The surface this nanobody covers is built around one helix of the target, a neighbouring strand and the loop that joins them. The target is the molybdopterin synthase sulfur carrier subunit from Nostocales.

Target sequence: MSKSAITVTVKLFAAYQEAFKVSELVLEFPNSMPVKAVCDRLIAEHPELSQWRDITRFGINLIFVEPDTLLQDGDEVVLIPPVSGG

Starting nanobody (VHH): DVQLVESGGGLVQPGGSLRLSCAASGFTSSILIMGWFRQAPGKEREFIGGILIVLGSKYYAVSVKGRFTISRDNSKNTLYLQMNSLRPEDTAVYYCAALVITGGSALDTEVYWGQGTLVTVSS

Computed backbone of the complex, before any changes:
Amino acid sequence: MSKSAITVTVKLFAAYQEAFKVSELVLEFPNSMPVKAVCDRLIAEHPELSQWRDITRFGINLIFVEPDTLLQDGDEVVLIPPVSGG
Amino acid sequence: DVQLVESGGGLVQPGGSLRLSCAASGFTSSILIMGWFRQAPGKEREFIGGILIVLGSKYYAVSVKGRFTISRDNSKNTLYLQMNSLRPEDTAVYYCAALVITGGSALDTEVYWGQGTLVTVSS
């Protein structure tokens, strides 16, 4: 059985949530790709988010992960931009 | 009429190089991502590398980083995979895939796959 197409759920916060006006998205990928590609897909839709690209942290299934971590079908992805104190 | 056609596979000696091509045709919608994947006998299909077209962001699997390079010819809508320093474990069928925007948004997409091209690395 091949995992040639996968679906992930993306939880959005802060600037990402404001840009898309939702707290959650469902995205499809051809197969397991790095989690950082999720961020880049969102930037493709809302280019102003590019300022957060290099400083967004990623979570998968409630665990912080490195940006090169490969997605799996059914993963819950969290994009966590830095938040200023205040 | 949407097609992804891979080419450039073949037999090559260890340490050699090959250049794979994936020609995309018939797409009336924007391609968001193109990528290379491979499947060796008895193994799951694995990610090799990809590019997010509009941003030019490139991604590589750890197993090929530094040896394989992705590039794209905008004028021909063709994705390339330059494979250097090939090893027997790189033997696989290499597939091209495209993630295509279908609904006017990067959130509404469909996946297309090519037929694959065989790369054999052996003496």

All structures and binding effects here are computed, not measured. Numbering runs sequentially along each chain, without an antibody scheme. Every swap is in the binder, and each mutant is built on the running best, initially the starting design.

## Mutant 1: E110V

E110 in CDR3 only grazes target E28. E110V yields a binder predicted to grip far less firmly than the running best. No reliable bound arrangement emerges, and so faint a contact does not explain the loss.

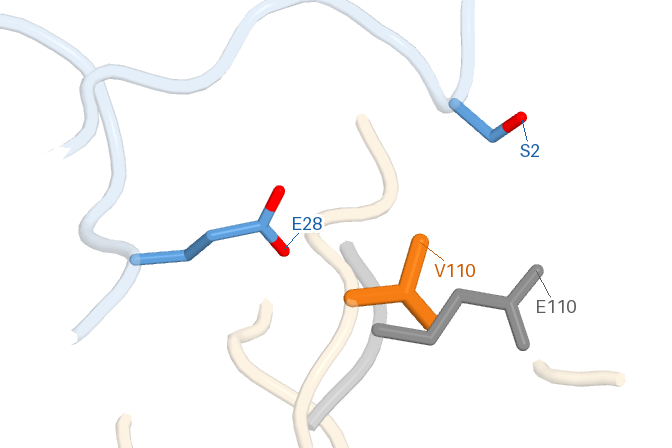
E110V near target S2 and E28, with the old side chain gray, the new one orange and target residues blue. Only one of the repeated predictions is pictured each time, with dashes for its possible hydrogen bonds; the text counts only contacts that most of the models share.

## Mutant 2: T109N

T109 in CDR3 hydrogen-bonds to target R41. Predicted binding deteriorates sharply after T109N, and the binder's placement becomes uncertain. Asparagine can also hydrogen-bond, but its longer amide may not suit the geometry.

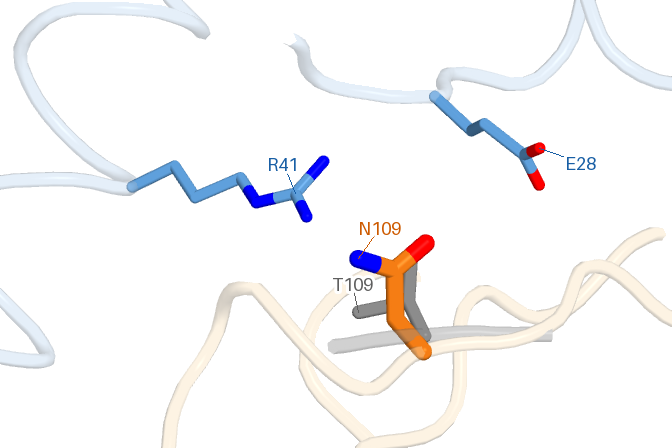
T109N beside target E28 and R41.

## Mutant 3: L99I

L99 in CDR3 rests against target P30 and R41. According to the prediction, L99I makes the binder much worse at holding the target. No convincing complex forms, perhaps because isoleucine branches nearer the backbone and fills the space differently.

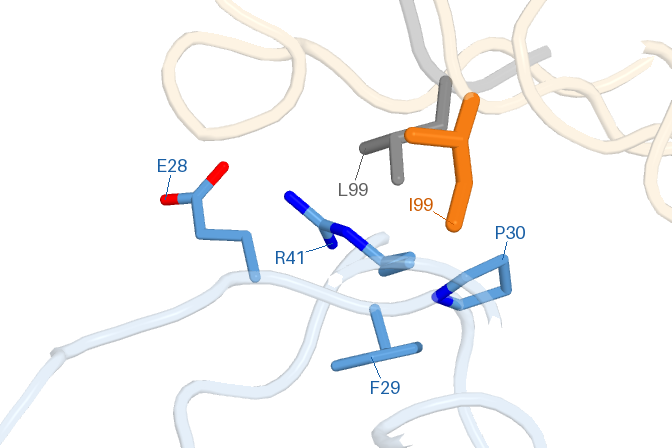
L99I with target E28, F29, P30 and R41.

## Mutant 4: L55A

L55 in CDR2 lies against D40 and I43 on the target helix. L55A yields a far weaker predicted grip, with no settled docking position. Alanine is probably too short to cover I43.

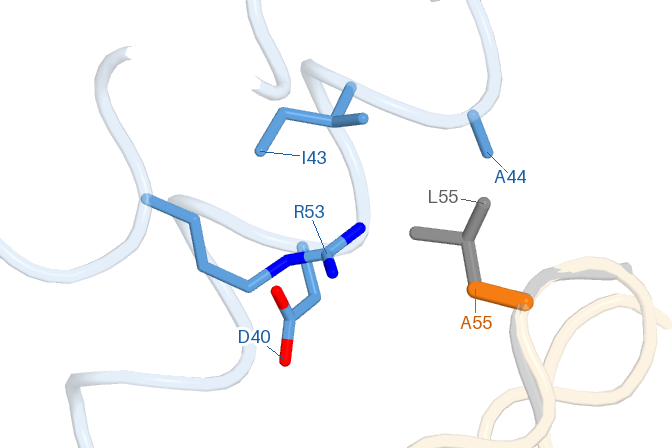
L55A with target D40, I43, A44 and R53.

## Mutant 5: I33M

I33 in CDR1 nestles against target F29, M33 and R41. Computed binding falls steeply after I33M, leaving no trustworthy pose. This largely hydrophobic patch may need a compact, branched side chain more than a long, flexible one.

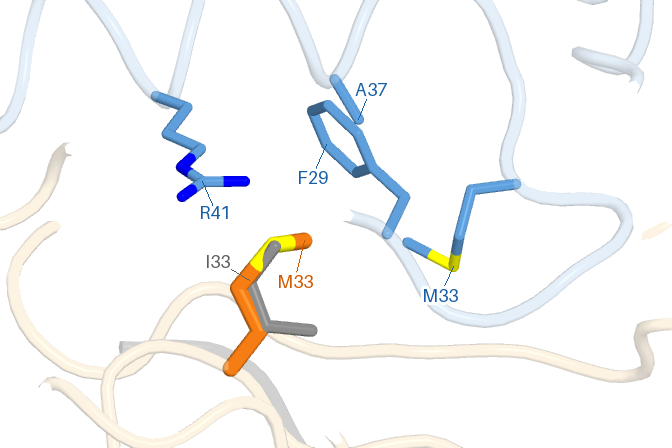
I33M among target F29, M33, A37 and R41.

## Mutant 6: K58E

K58 in CDR2 has no lasting contact with the target. According to the prediction, K58E makes the binder better at holding on, so this mutant becomes the running best. E58 makes no steady contact either. The charge reversal could act at a distance or on the loop itself, but the contacts do not explain the gain.

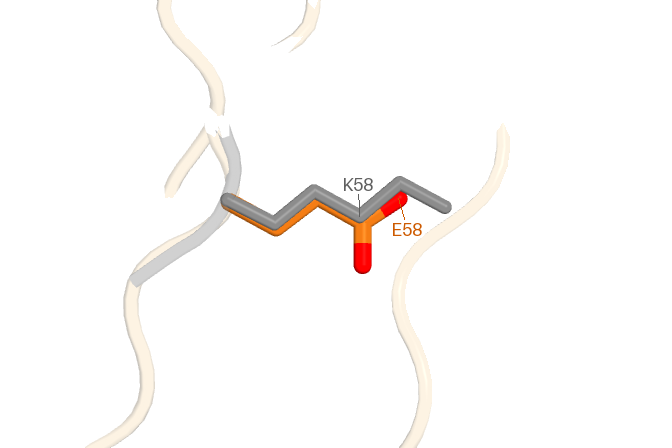
K58E, with no target residue close enough to draw.

## Mutant 7: L55Y

The leucine against target D40 and I43 now becomes an aromatic. L55Y yields a binder expected to grip far less firmly than the running best. It cannot be placed reliably. With alanine also doing poorly, the site seems to favor a medium-sized aliphatic side chain.

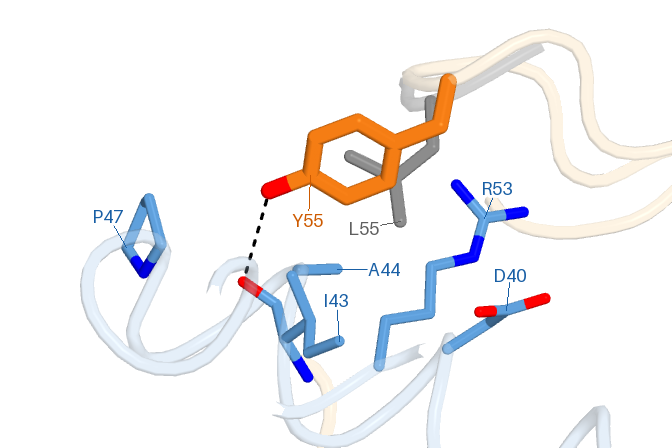
L55Y with target D40, I43, A44, P47 and R53.

## Mutant 8: L52P and L99F

L52 in CDR2 leans on target D40 and R41, while binder L99 meets target P30 and R41. Modelled binding deteriorates badly after L52P and L99F, with no dependable complex. Proline could distort CDR2 and phenylalanine could crowd the interface, but their effects cannot be separated.

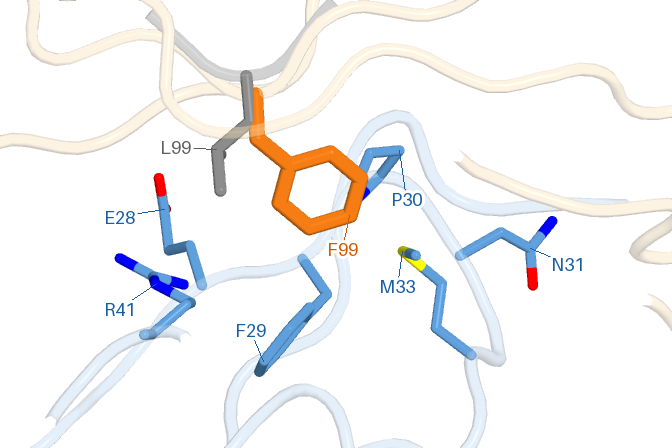
L99F, laid onto the earlier design's pose, near target E28, F29, P30, N31, M33 and R41.

## Mutant 9: L52I

This swap replaces the leucine on target D40 and R41 with its isomer. The prediction says L52I makes the binder much worse at holding the target. Its position is left unresolved, which suggests that shape matters here as well as hydrophobicity.

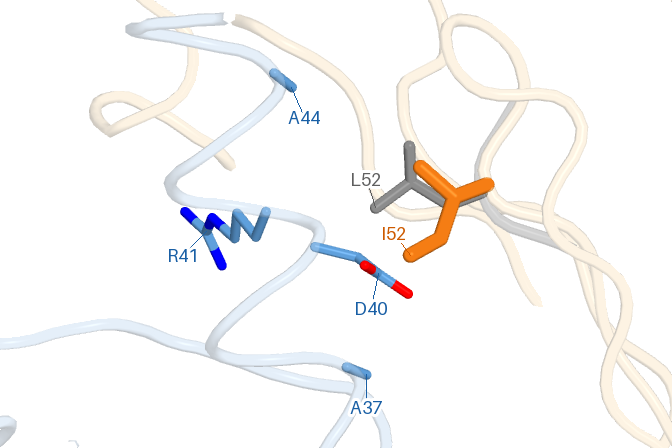
L52I facing target A37, D40, R41 and A44.

## Mutant 10: V54S

V54 in CDR2 sits against A44 of the target helix. V54S yields a binder predicted to grip more firmly, and it is carried forward with K58E. S54 only brushes A44. A small polar residue may suit this rim position by staying solvated, though the contacts offer no clear cause.

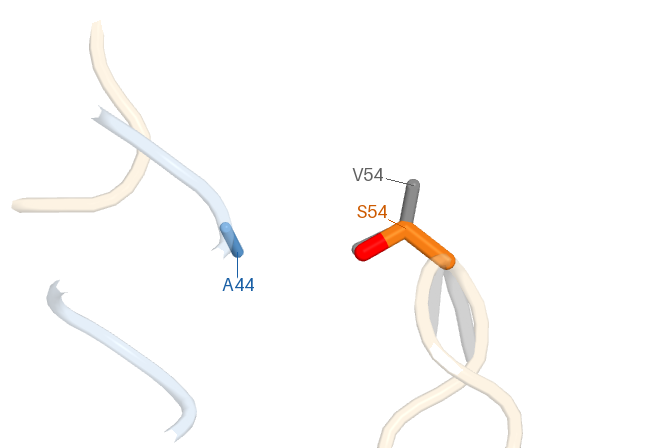
V54S next to target A44.

## Mutant 11: L52T

Binder L52, still against target D40 and R41, becomes smaller and more polar. Predicted binding drops heavily after L52T, and no clear pose remains. Threonine, like isoleucine, branches near the backbone, so both may miss the packing that leucine's forked tip provides.

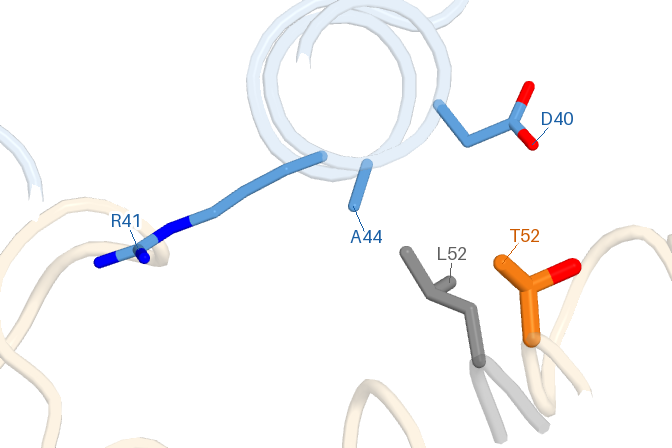
L52T facing target D40, R41 and A44.

## Mutant 12: T102I

T102 in CDR3 makes no consistent target contact. According to the prediction, T102I leaves the binder about as good at holding the target, and the running best keeps threonine. I102 finds no steady partner either, which probably explains the indifference.

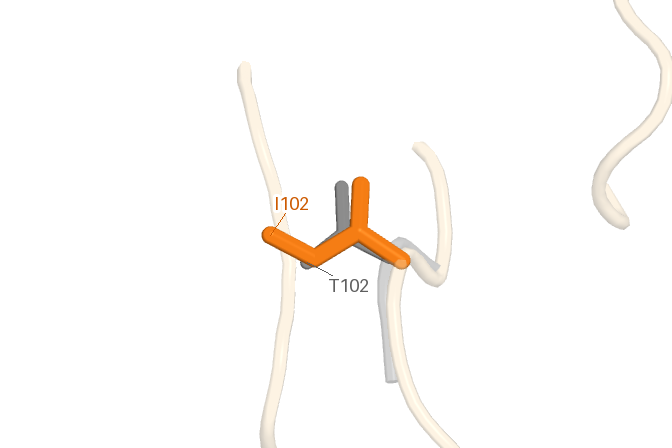
T102I, with no target residue near enough to show.

## Mutant 13: S54M and L55Y

Binder S54 skims target A44, and its neighbour L55 touches target D40 and I43. Together, S54M and L55Y yield a far looser predicted grip, without a credible bound structure. L55Y already fares poorly alone and may be enough to explain this, so methionine's effect is unknown.

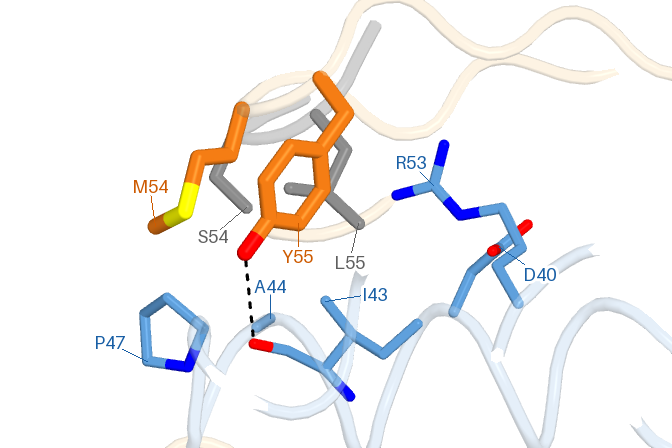
L55Y and S54M with target D40, I43, A44, P47 and R53.

## Mutant 14: S57R and L107F

S57 in CDR2 hydrogen-bonds to target D40, and L107 in CDR3 contacts target F20, L25 and L27. Computed binding improves after S57R and L107F, and both join K58E and V54S in the running best.

F107 keeps leucine's partners and also reaches target L42 and E45. R57 gives up the D40 bond and lies against target R53, despite their like charges. Elsewhere, binder L55 gains target A44, binder L99 trades target R41 for E28, and binder T109 gains a hydrogen bond to that same glutamate. Binder S105 and the A106 backbone lose their hydrogen bonds to target E45.

A better-filled hydrophobic patch is a plausible reason for the gain, but neither swap is tested alone, so neither gets the credit.

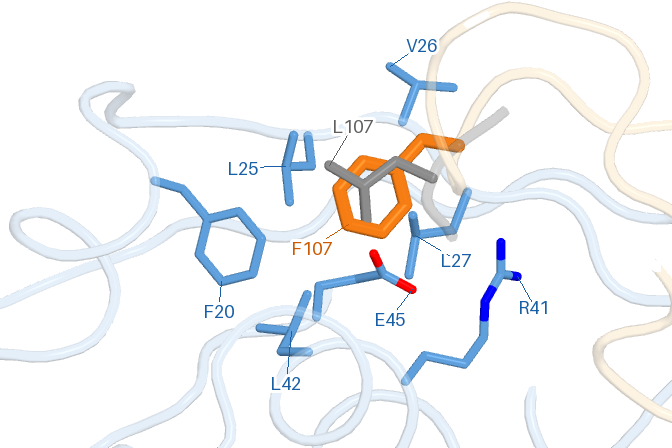
L107F among target F20, L25, V26, L27, R41, L42 and E45.

## Mutant 15: A97M

A97, at the base of CDR3, touches target P30. In the prediction, A97M makes the binder much worse at holding the target. M97 still meets P30, but binder F37, L99 and V111 lose contact with target N31, P30 and S4, respectively. The larger side chain probably wedges the surfaces apart.

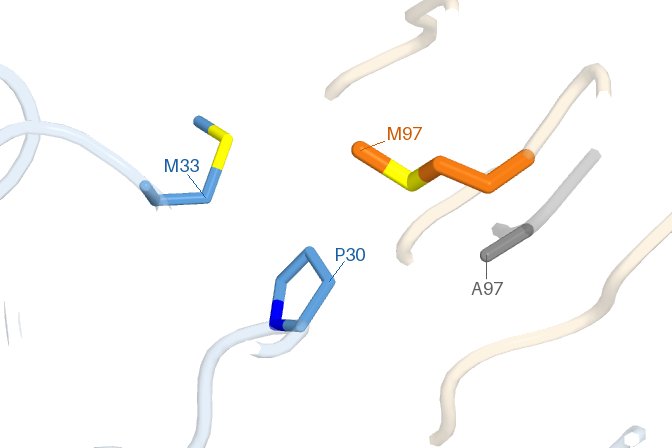
A97M beside target P30 and M33.

## Mutant 16: L52I and A106G

Binder L52 contacts target D40 and R41. A106 in CDR3 rests on target E45 and hydrogen-bonds through its backbone to R41. L52I with A106G yields a binder predicted to grip far less firmly, with no well-defined pose. Glycine may loosen the loop, but L52I is already damaging alone.

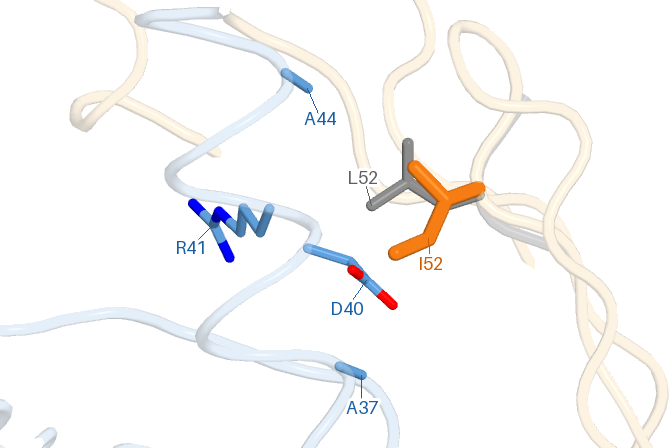
L52I with target A37, D40, R41 and A44.

## Mutant 17: T109S

In the running best, T109 hydrogen-bonds to target E28. Modelled binding deteriorates greatly after T109S. S109 only grazes target E28 and R41, and binder V111 loses target S4. Serine retains the hydroxyl, so threonine's methyl branch, which asparagine also lacks, may hold the polar group in position.

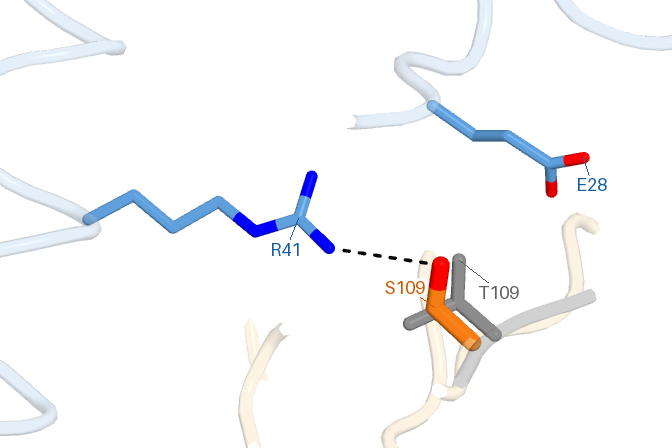
T109S beside target E28 and R41.

## Mutant 18: Y59F

Y59 in CDR2 spreads across target M33, P34, K36, A37 and D40, and hydrogen-bonds to D40. According to the prediction, Y59F makes the binder far worse at holding the target. No reliable complex emerges. Only the hydroxyl is removed, which points to its bond with D40 as an anchor.

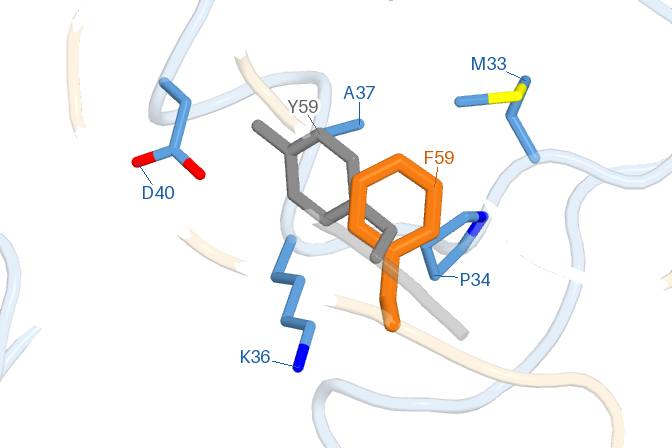
Y59F with target M33, P34, K36, A37 and D40.

## What this target wants

The overall best is mutant 14, carrying V54S, S57R, K58E and L107F. It is predicted to bind far better than the start, with a confidently modelled interface.

Final sequence: DVQLVESGGGLVQPGGSLRLSCAASGFTSSILIMGWFRQAPGKEREFIGGILISLGREYYAVSVKGRFTISRDNSKNTLYLQMNSLRPEDTAVYYCAALVITGGSAFDTEVYWGQGTLVTVSS

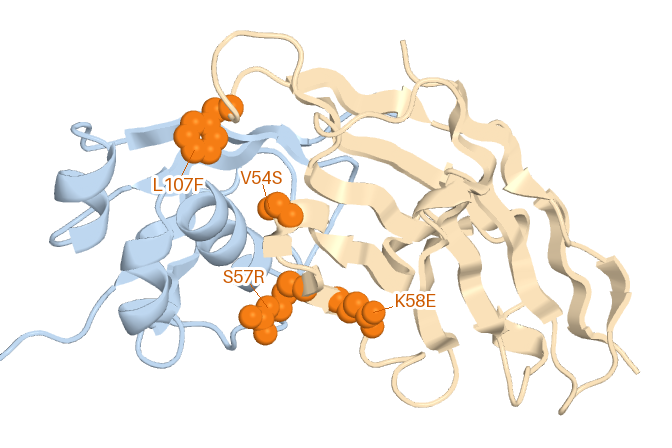
The whole final complex, with the target pale blue, the binder pale orange and side chains that differ from the start as orange spheres.

The predictions favor closely fitted aliphatic side chains on and beside the target helix: binder I33, L52, L55 and L99. Even swapping leucine for isoleucine at 52 or 99 is costly. They also favor well-placed hydroxyls facing the target's acids, with Y59 bonding to target D40 and T109 to target E28, so avoid even conservative swaps there.

Around target P30, a small residue at binder position 97 appears to let F37, L99 and V111 sit close. Framework F47 and W113 add packing, and framework K65 forms a salt bridge with target D68, though none of these three is varied.

The room for predicted improvement lies around that core: serine at binder position 54, glutamate at 58, and the pairing of arginine at 57 with phenylalanine at 107, whose ring covers the target's F20, L25, L27 and L42 patch. Explore those positions, and avoid shrinking, enlarging or rebranching the central contacts.